User: The target is bacterial 2-amino-4-hydroxy-6-hydroxymethyldihydropteridine pyrophosphokinase.

Target sequence: MQKQIFIGIGANLGSPLAQCQRALTLLSGHPQLHLVRTSSFYESEPLVPGGVSPKTVPCYVNAVCEMTTELSPAKVLEILIQIEKEMGRERRAKWESRIIDLDFLAYENVVLNSSQLTLPHPEMAHRSFVLVPLCEIAPQWMHPVLKKTVGEMVQLMGQNQKITPLMLLTR

Starting minibinder: QNEAEDLARLRETYERARAWLASNPPSTRKRYVEGDAQTLLNLRDLIANSDDPDERRMLLRTLRRIIAKIEAYMQ

Folding the sequences together gives this model.
Amino acid sequence: MQKQIFIGIGANLGSPLAQCQRALTLLSGHPQLHLVRTSSFYESEPLVPGGVSPKTVPCYVNAVCEMTTELSPAKVLEILIQIEKEMGRERRAKWESRIIDLDFLAYENVVLNSSQLTLPHPEMAHRSFVLVPLCEIAPQWMHPVLKKTVGEMVQLMGQNQKITPLMLLTR
Amino acid sequence: QNEAEDLARLRETYERARAWLASNPPSTRKRYVEGDAQTLLNLRDLIANSDDPDERRMLLRTLRRIIAKIEAYMQ
């Protein structure tokens, strides 16, 4: 039986929009994952310590996608890790930098808390760059622990981080 | 297989997918075709803007996989 999953996608190095698009194509091309829909891409200012000027730190581009799969949560995580490695290896990501972040946000209503995987993602309810794109595609999805819809979580979160949808001028 | 042939297949598959979507009732397979058709457009743009031969090879392999998936869903 196909299971609903949500994956967060983010990049801030090189050409961040292109990196997010590349990751999405690799996810969609995987034979055991099925893409259902993708949010718009959003630009957000990076969080910097002590109020340091964000002009010296690259902005992030973020999106969320909905997929289905018959794979277990552990197998999905393995795929996400492998795609992150393939993109880093292809770009020769230097030292501590990664080209792409793929966040496993949710797997149906599963609550999982192991050393290797926490579902739903432990920080999703506090991240506008997750909740805003997720709300675009799944406003009625219910967080199994918080018992709130994505729409409700967006309203409760407040707007402490500027996030702006990117114009899709490439079509 | 050459890049020009793959790009022609991309355009042809996209057009067939659009026609199939217009003529078929709502279903799980229809949702998958909608998602993968959008991925074809993203791939078109990425391939057009890539100057890295290794990246282009990866994108073309992914394109062939997406085409195969769309064709299977429409069967």

Advisor: All the structures and binding outcomes discussed here come from computation, and none has been measured.

User: What does E55T do to the binder?

Advisor: It is expected to reduce affinity. In the parent, Glu55 on helix 3 rests against the target's Arg22 and forms a salt bridge with it. The variant cannot be placed on the target with confidence, plausibly because threonine has neither the charge nor the reach to pair with that arginine. Glu55 stays.

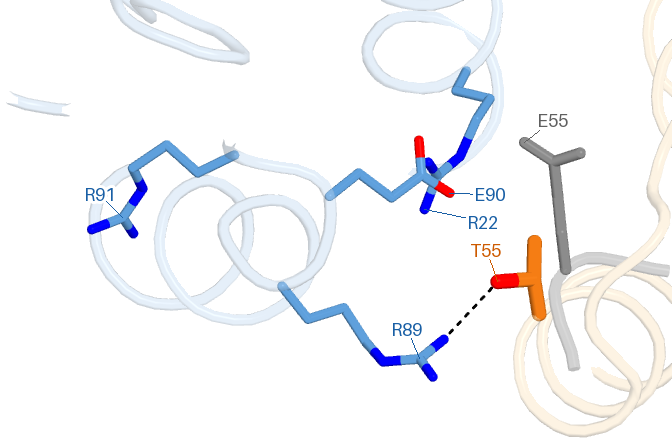
E55T, with the old side chain in gray, the new one in orange, and the target's Arg22, Arg89, Glu90 and Arg91 in blue. Only one of the repeated predictions is pictured each time, with dashes for its possible hydrogen bonds; some don't hold up in repeat predictions, and the text doesn't count them.

User: And E55Q?

Advisor: This change is also expected to reduce affinity, and the binding pose is again uncertain. Glutamine is about the size of glutamate but neutral, so it cannot make a salt bridge with the target's Arg22. That suggests the negative charge matters, beyond simply filling the space. The parent is kept.

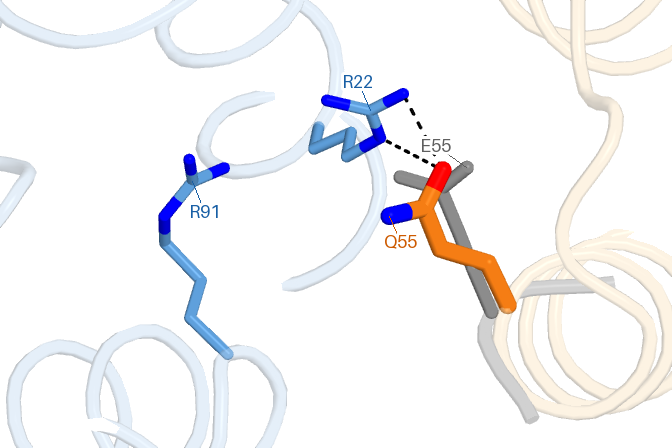
E55Q near the target's Arg22 and Arg91.

User: How does Y32R fare?

Advisor: Affinity is expected to fall sharply. The binder's Tyr32, on helix 2, lies against His34 and hydrogen-bonds to Thr68, both in strands of the target. No reliable pose emerges with arginine. A flexible, charged chain is probably a poor substitute for a flat ring on this surface, and the parent keeps its tyrosine.

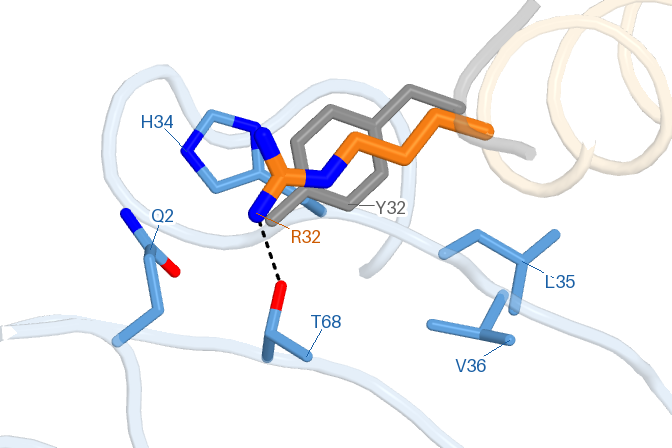
Y32R with target residues Gln2, His34, Leu35, Val36 and Thr68.

User: What about D36K?

Advisor: A large reduction in affinity is expected. Asp36, on binder helix 2, hydrogen-bonds to Ser28 in a target helix. Lysine is much longer and cannot accept a hydrogen bond through its side chain, so it may fit badly where a short polar residue sits. The variant's placement is unresolved, and the change is dropped.

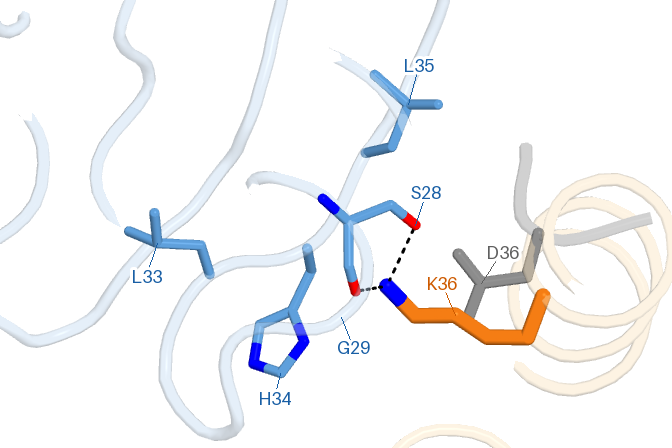
D36K beside the target's Ser28, Gly29, Leu33, His34 and Leu35.

User: What happens with L46M?

Advisor: It is expected to reduce affinity greatly, so Leu46 stays. This helix 2 residue nestles against Ala18, Gln21 and Arg22 on the target helix. Methionine is hydrophobic too, yet the variant has no dependable pose. Leucine's compact, branched shape may suit this patch better than a longer, more mobile chain.

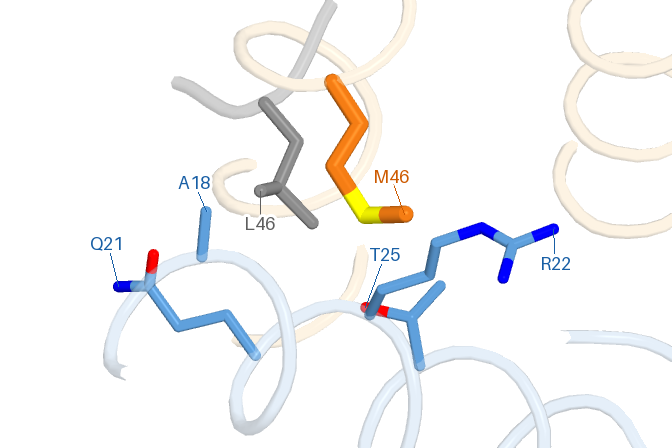
L46M among target residues Ala18, Gln21, Arg22 and Thr25.

User: What is the prediction for K69I?

Advisor: Expected affinity drops steeply. From binder helix 3, Lys69 hydrogen-bonds to the backbone of the target's Ser28, His30 and Leu33, where the helix gives way to a loop. An ammonium group is well suited to the carbonyl oxygens exposed at a helix end, and isoleucine has nothing to donate to them. That may be why the pose becomes uncertain. Lysine is retained.

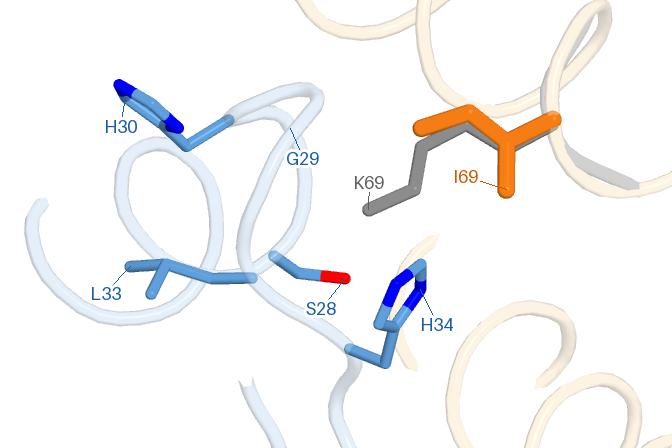
K69I, with the variant overlaid on the parent's pose, near the target's Ser28, Gly29, His30, Leu33 and His34.

User: How about Y73N?

Advisor: This is expected to reduce affinity, and the parent stands. Tyr73, near the end of binder helix 3, both leans on the target's His34 and hydrogen-bonds to it. Asparagine can form hydrogen bonds but probably lacks the reach and broad surface to do the same job. Where this variant would sit is unclear.

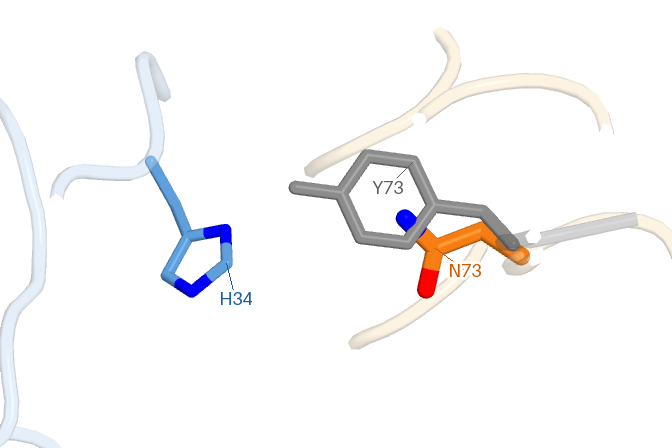
Y73N next to the target's His34.

User: What does Q38H do?

Advisor: Lower affinity is expected, so Gln38 remains. It sits on binder helix 2 and only grazes Arg171, the target's last residue. With histidine there, the complex cannot be modelled with confidence. Such a faint original contact does not explain the result.

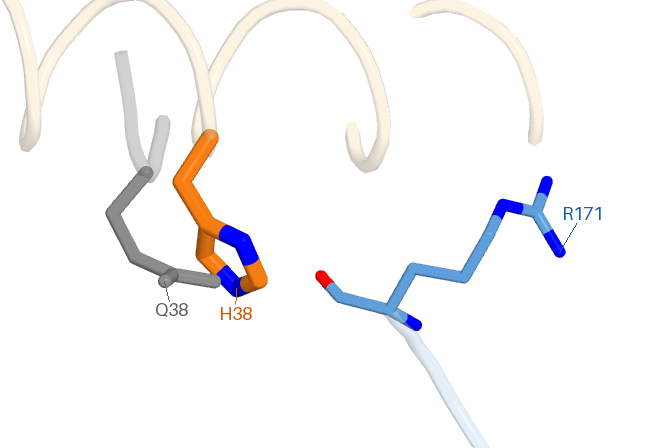
Q38H near the target's Arg171.

User: And D36N?

Advisor: It is expected to enhance affinity, and this variant becomes the parent. Asn36 keeps the hydrogen bond that aspartate makes to the target's Ser28, although the binder's Thr39 loses its own bond to that serine. The contacts alone therefore do not account for the gain. Taken with the lysine result, it suggests that the site favors a short, neutral polar group, perhaps because an amide costs less to shield from water than a carboxylate.

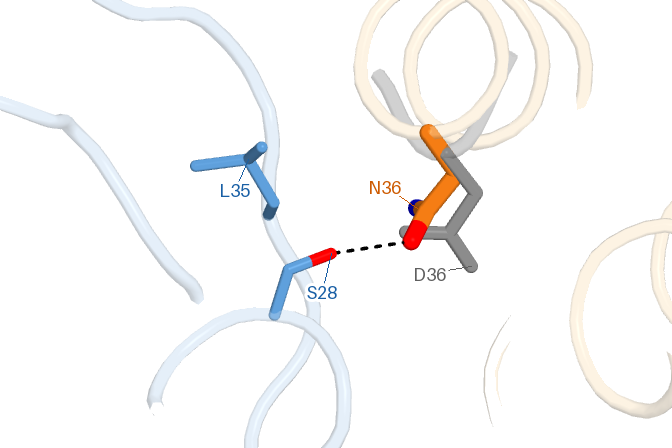
D36N with the target's Ser28 and Leu35.

User: What comes of K69R?

Advisor: A major reduction in affinity is expected, and Lys69 is kept. Arginine preserves the positive charge, but no trustworthy pose is found. Its wide, flat guanidinium group may not fit where lysine's small tip meets the backbone of the target's Ser28, His30 and Leu33. Together with the isoleucine variant, this points to a need for both hydrogen-bond donation and the right shape.

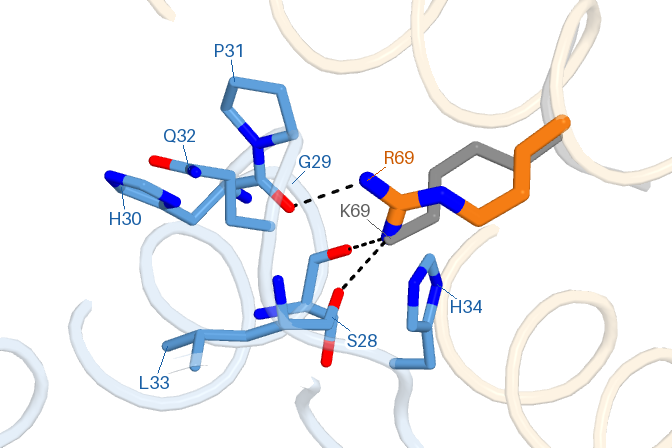
K69R alongside the target stretch from Ser28 to His34.

User: How does Y73S compare with the parent?

Advisor: It is expected to reduce affinity and is not carried forward. Ser73 makes no lasting contact with the target, so both the packing and the hydrogen bond to His34 disappear. Elsewhere on the binder, Thr39 regains its bond to the target's Ser28 while Asn36 loses its own. As with asparagine at position 73, a small polar side chain seems unable to stand in for the tyrosine ring.

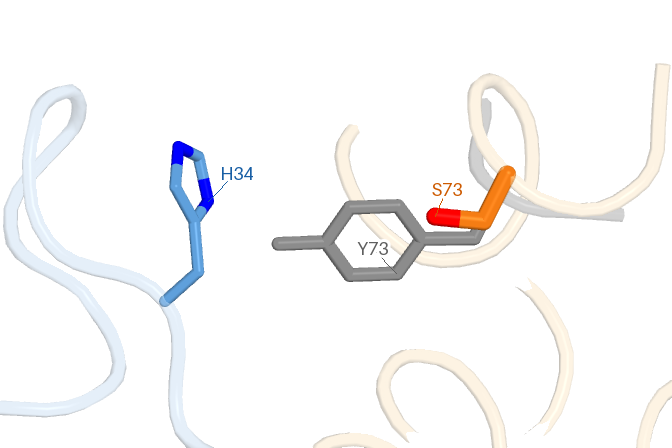
Y73S and the target's His34.

User: What about E55R?

Advisor: Here the expected loss of affinity is large, and the binder's position on the target is in doubt. The change replaces the salt bridge partner of the target's Arg22 with another positive charge, which would probably repel it. The pattern is consistent: neutral residues at position 55 are unfavorable, and a reversed charge is more so. Glu55 stays.

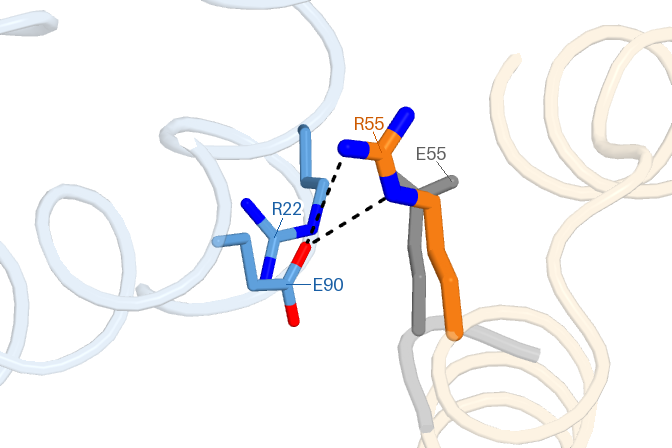
E55R near target residues Arg22 and Glu90.

User: What is the effect of I66V?

Advisor: Affinity is expected to be enhanced, making this the new parent. Ile66, on binder helix 3, presses against the target's Ser28 and Gly29, whereas the smaller valine only brushes them. Meanwhile the binder's Thr39 recovers its hydrogen bond to Ser28, and Lys69 now rests against Gly29. Removing a methyl group may let the neighboring side chains settle better against the target helix.

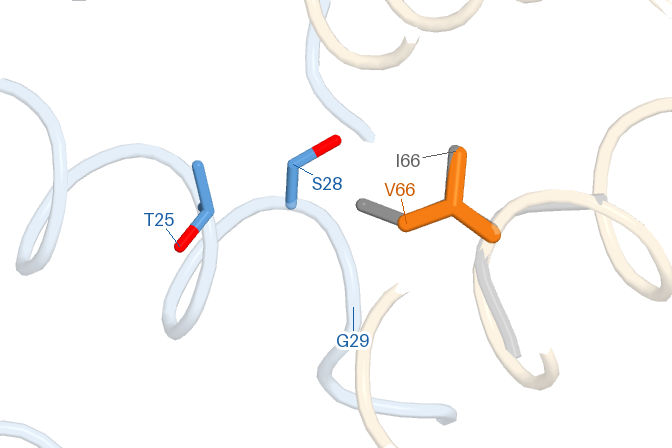
I66V facing the target's Thr25, Ser28 and Gly29.

User: And G35A?

Advisor: This is expected to enhance affinity greatly, and it joins D36N and I66V in the parent. Gly35, on binder helix 2, hardly reaches the target's strand residues Leu35 and Val36, while alanine's methyl group sits snugly against both. The binder's Lys69 also gains contact with the target's His30. The methyl probably fills a small hydrophobic gap, and because alanine favors helices more than glycine does, it may steady helix 2 as well.

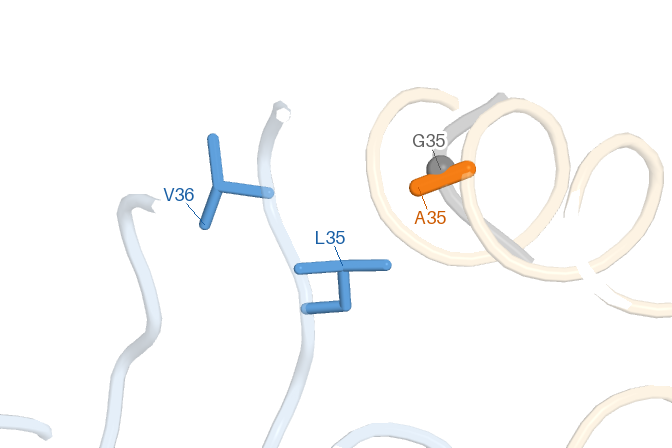
G35A with the target's Leu35 and Val36.

User: What does N49A do?

Advisor: It is expected to leave affinity about the same. Neither asparagine nor alanine at this helix 2 position stays in contact with the target, so there is apparently little to gain or lose. The parent keeps Asn49.

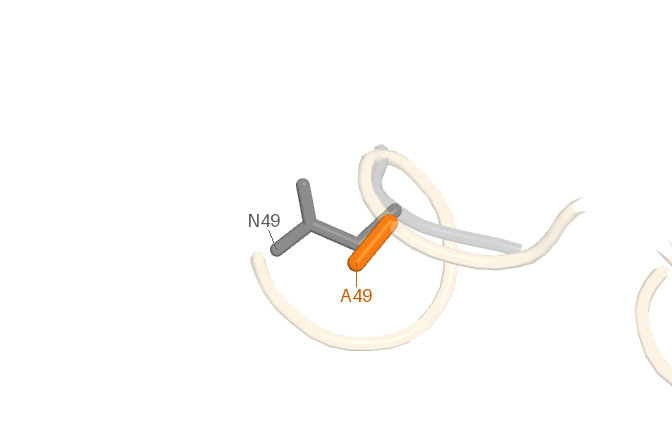
N49A, with no target residue close enough to be drawn.

User: How does Y32Q turn out?

Advisor: A steep reduction in affinity is expected, so Tyr32 is retained. In the current parent, it lies against the target's His34 and Val36 and hydrogen-bonds to Thr68. Glutamine only skims His34, Leu35 and Thr68. The losses extend to binder helix 3, where Lys69 no longer packs against the target's Gly29 and His30, nor Tyr73 against His34. Since arginine at position 32 also fares badly, the ring probably helps seat this whole end of the interface.

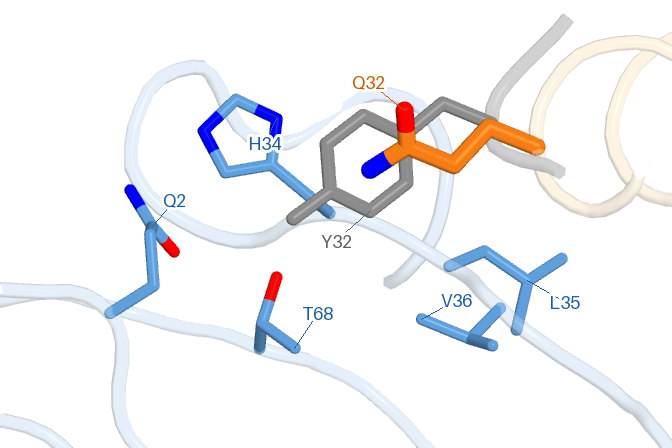
Y32Q among the target's Gln2, His34, Leu35, Val36 and Thr68.

User: Which design is best overall, and what does this target want from a binder?

Advisor: The best is G35A+D36N+I66V. It is expected to have much higher affinity than the starting design, and its interface is predicted with confidence.

Final sequence: QNEAEDLARLRETYERARAWLASNPPSTRKRYVEANAQTLLNLRDLIANSDDPDERRMLLRTLRRVIAKIEAYMQ

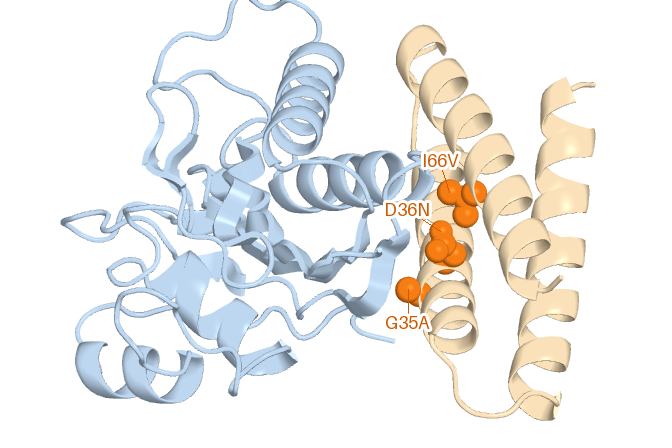
The whole final complex, with the target in pale blue, the binder in pale orange and the changed side chains as orange spheres.

The predictions favor a binder whose helices 2 and 3 cover the target helix from Ala18 to Gly29, along with the loop and strand that follow. At one end, they favor a negative charge at binder position 55 for the target's Arg22, and leucine at 46 against Ala18, Gln21 and Arg22. At the other, they favor tyrosines at 32 and 73 around the target's His34, with Tyr32 also bonding to Thr68, and lysine at 69 for the backbone at the end of the target helix.

Between these anchors, modest side chains do best: alanine at binder position 35 against the target's Leu35 and Val36, asparagine at 36 for Ser28, and valine at 66 beside Ser28 and Gly29. The binder's Thr39, Leu43 and Thr62 also cover the target's Thr25, though no variant tests them.

The predictions argue against removing or reversing the charge at binder position 55, replacing either tyrosine with a nonaromatic polar residue, and putting lysine at 36, histidine at 38 or isoleucine at 69. Even L46M and K69R, which keep the general chemistry, are expected to reduce affinity greatly, so the anchoring side chains appear to need the right shape as well.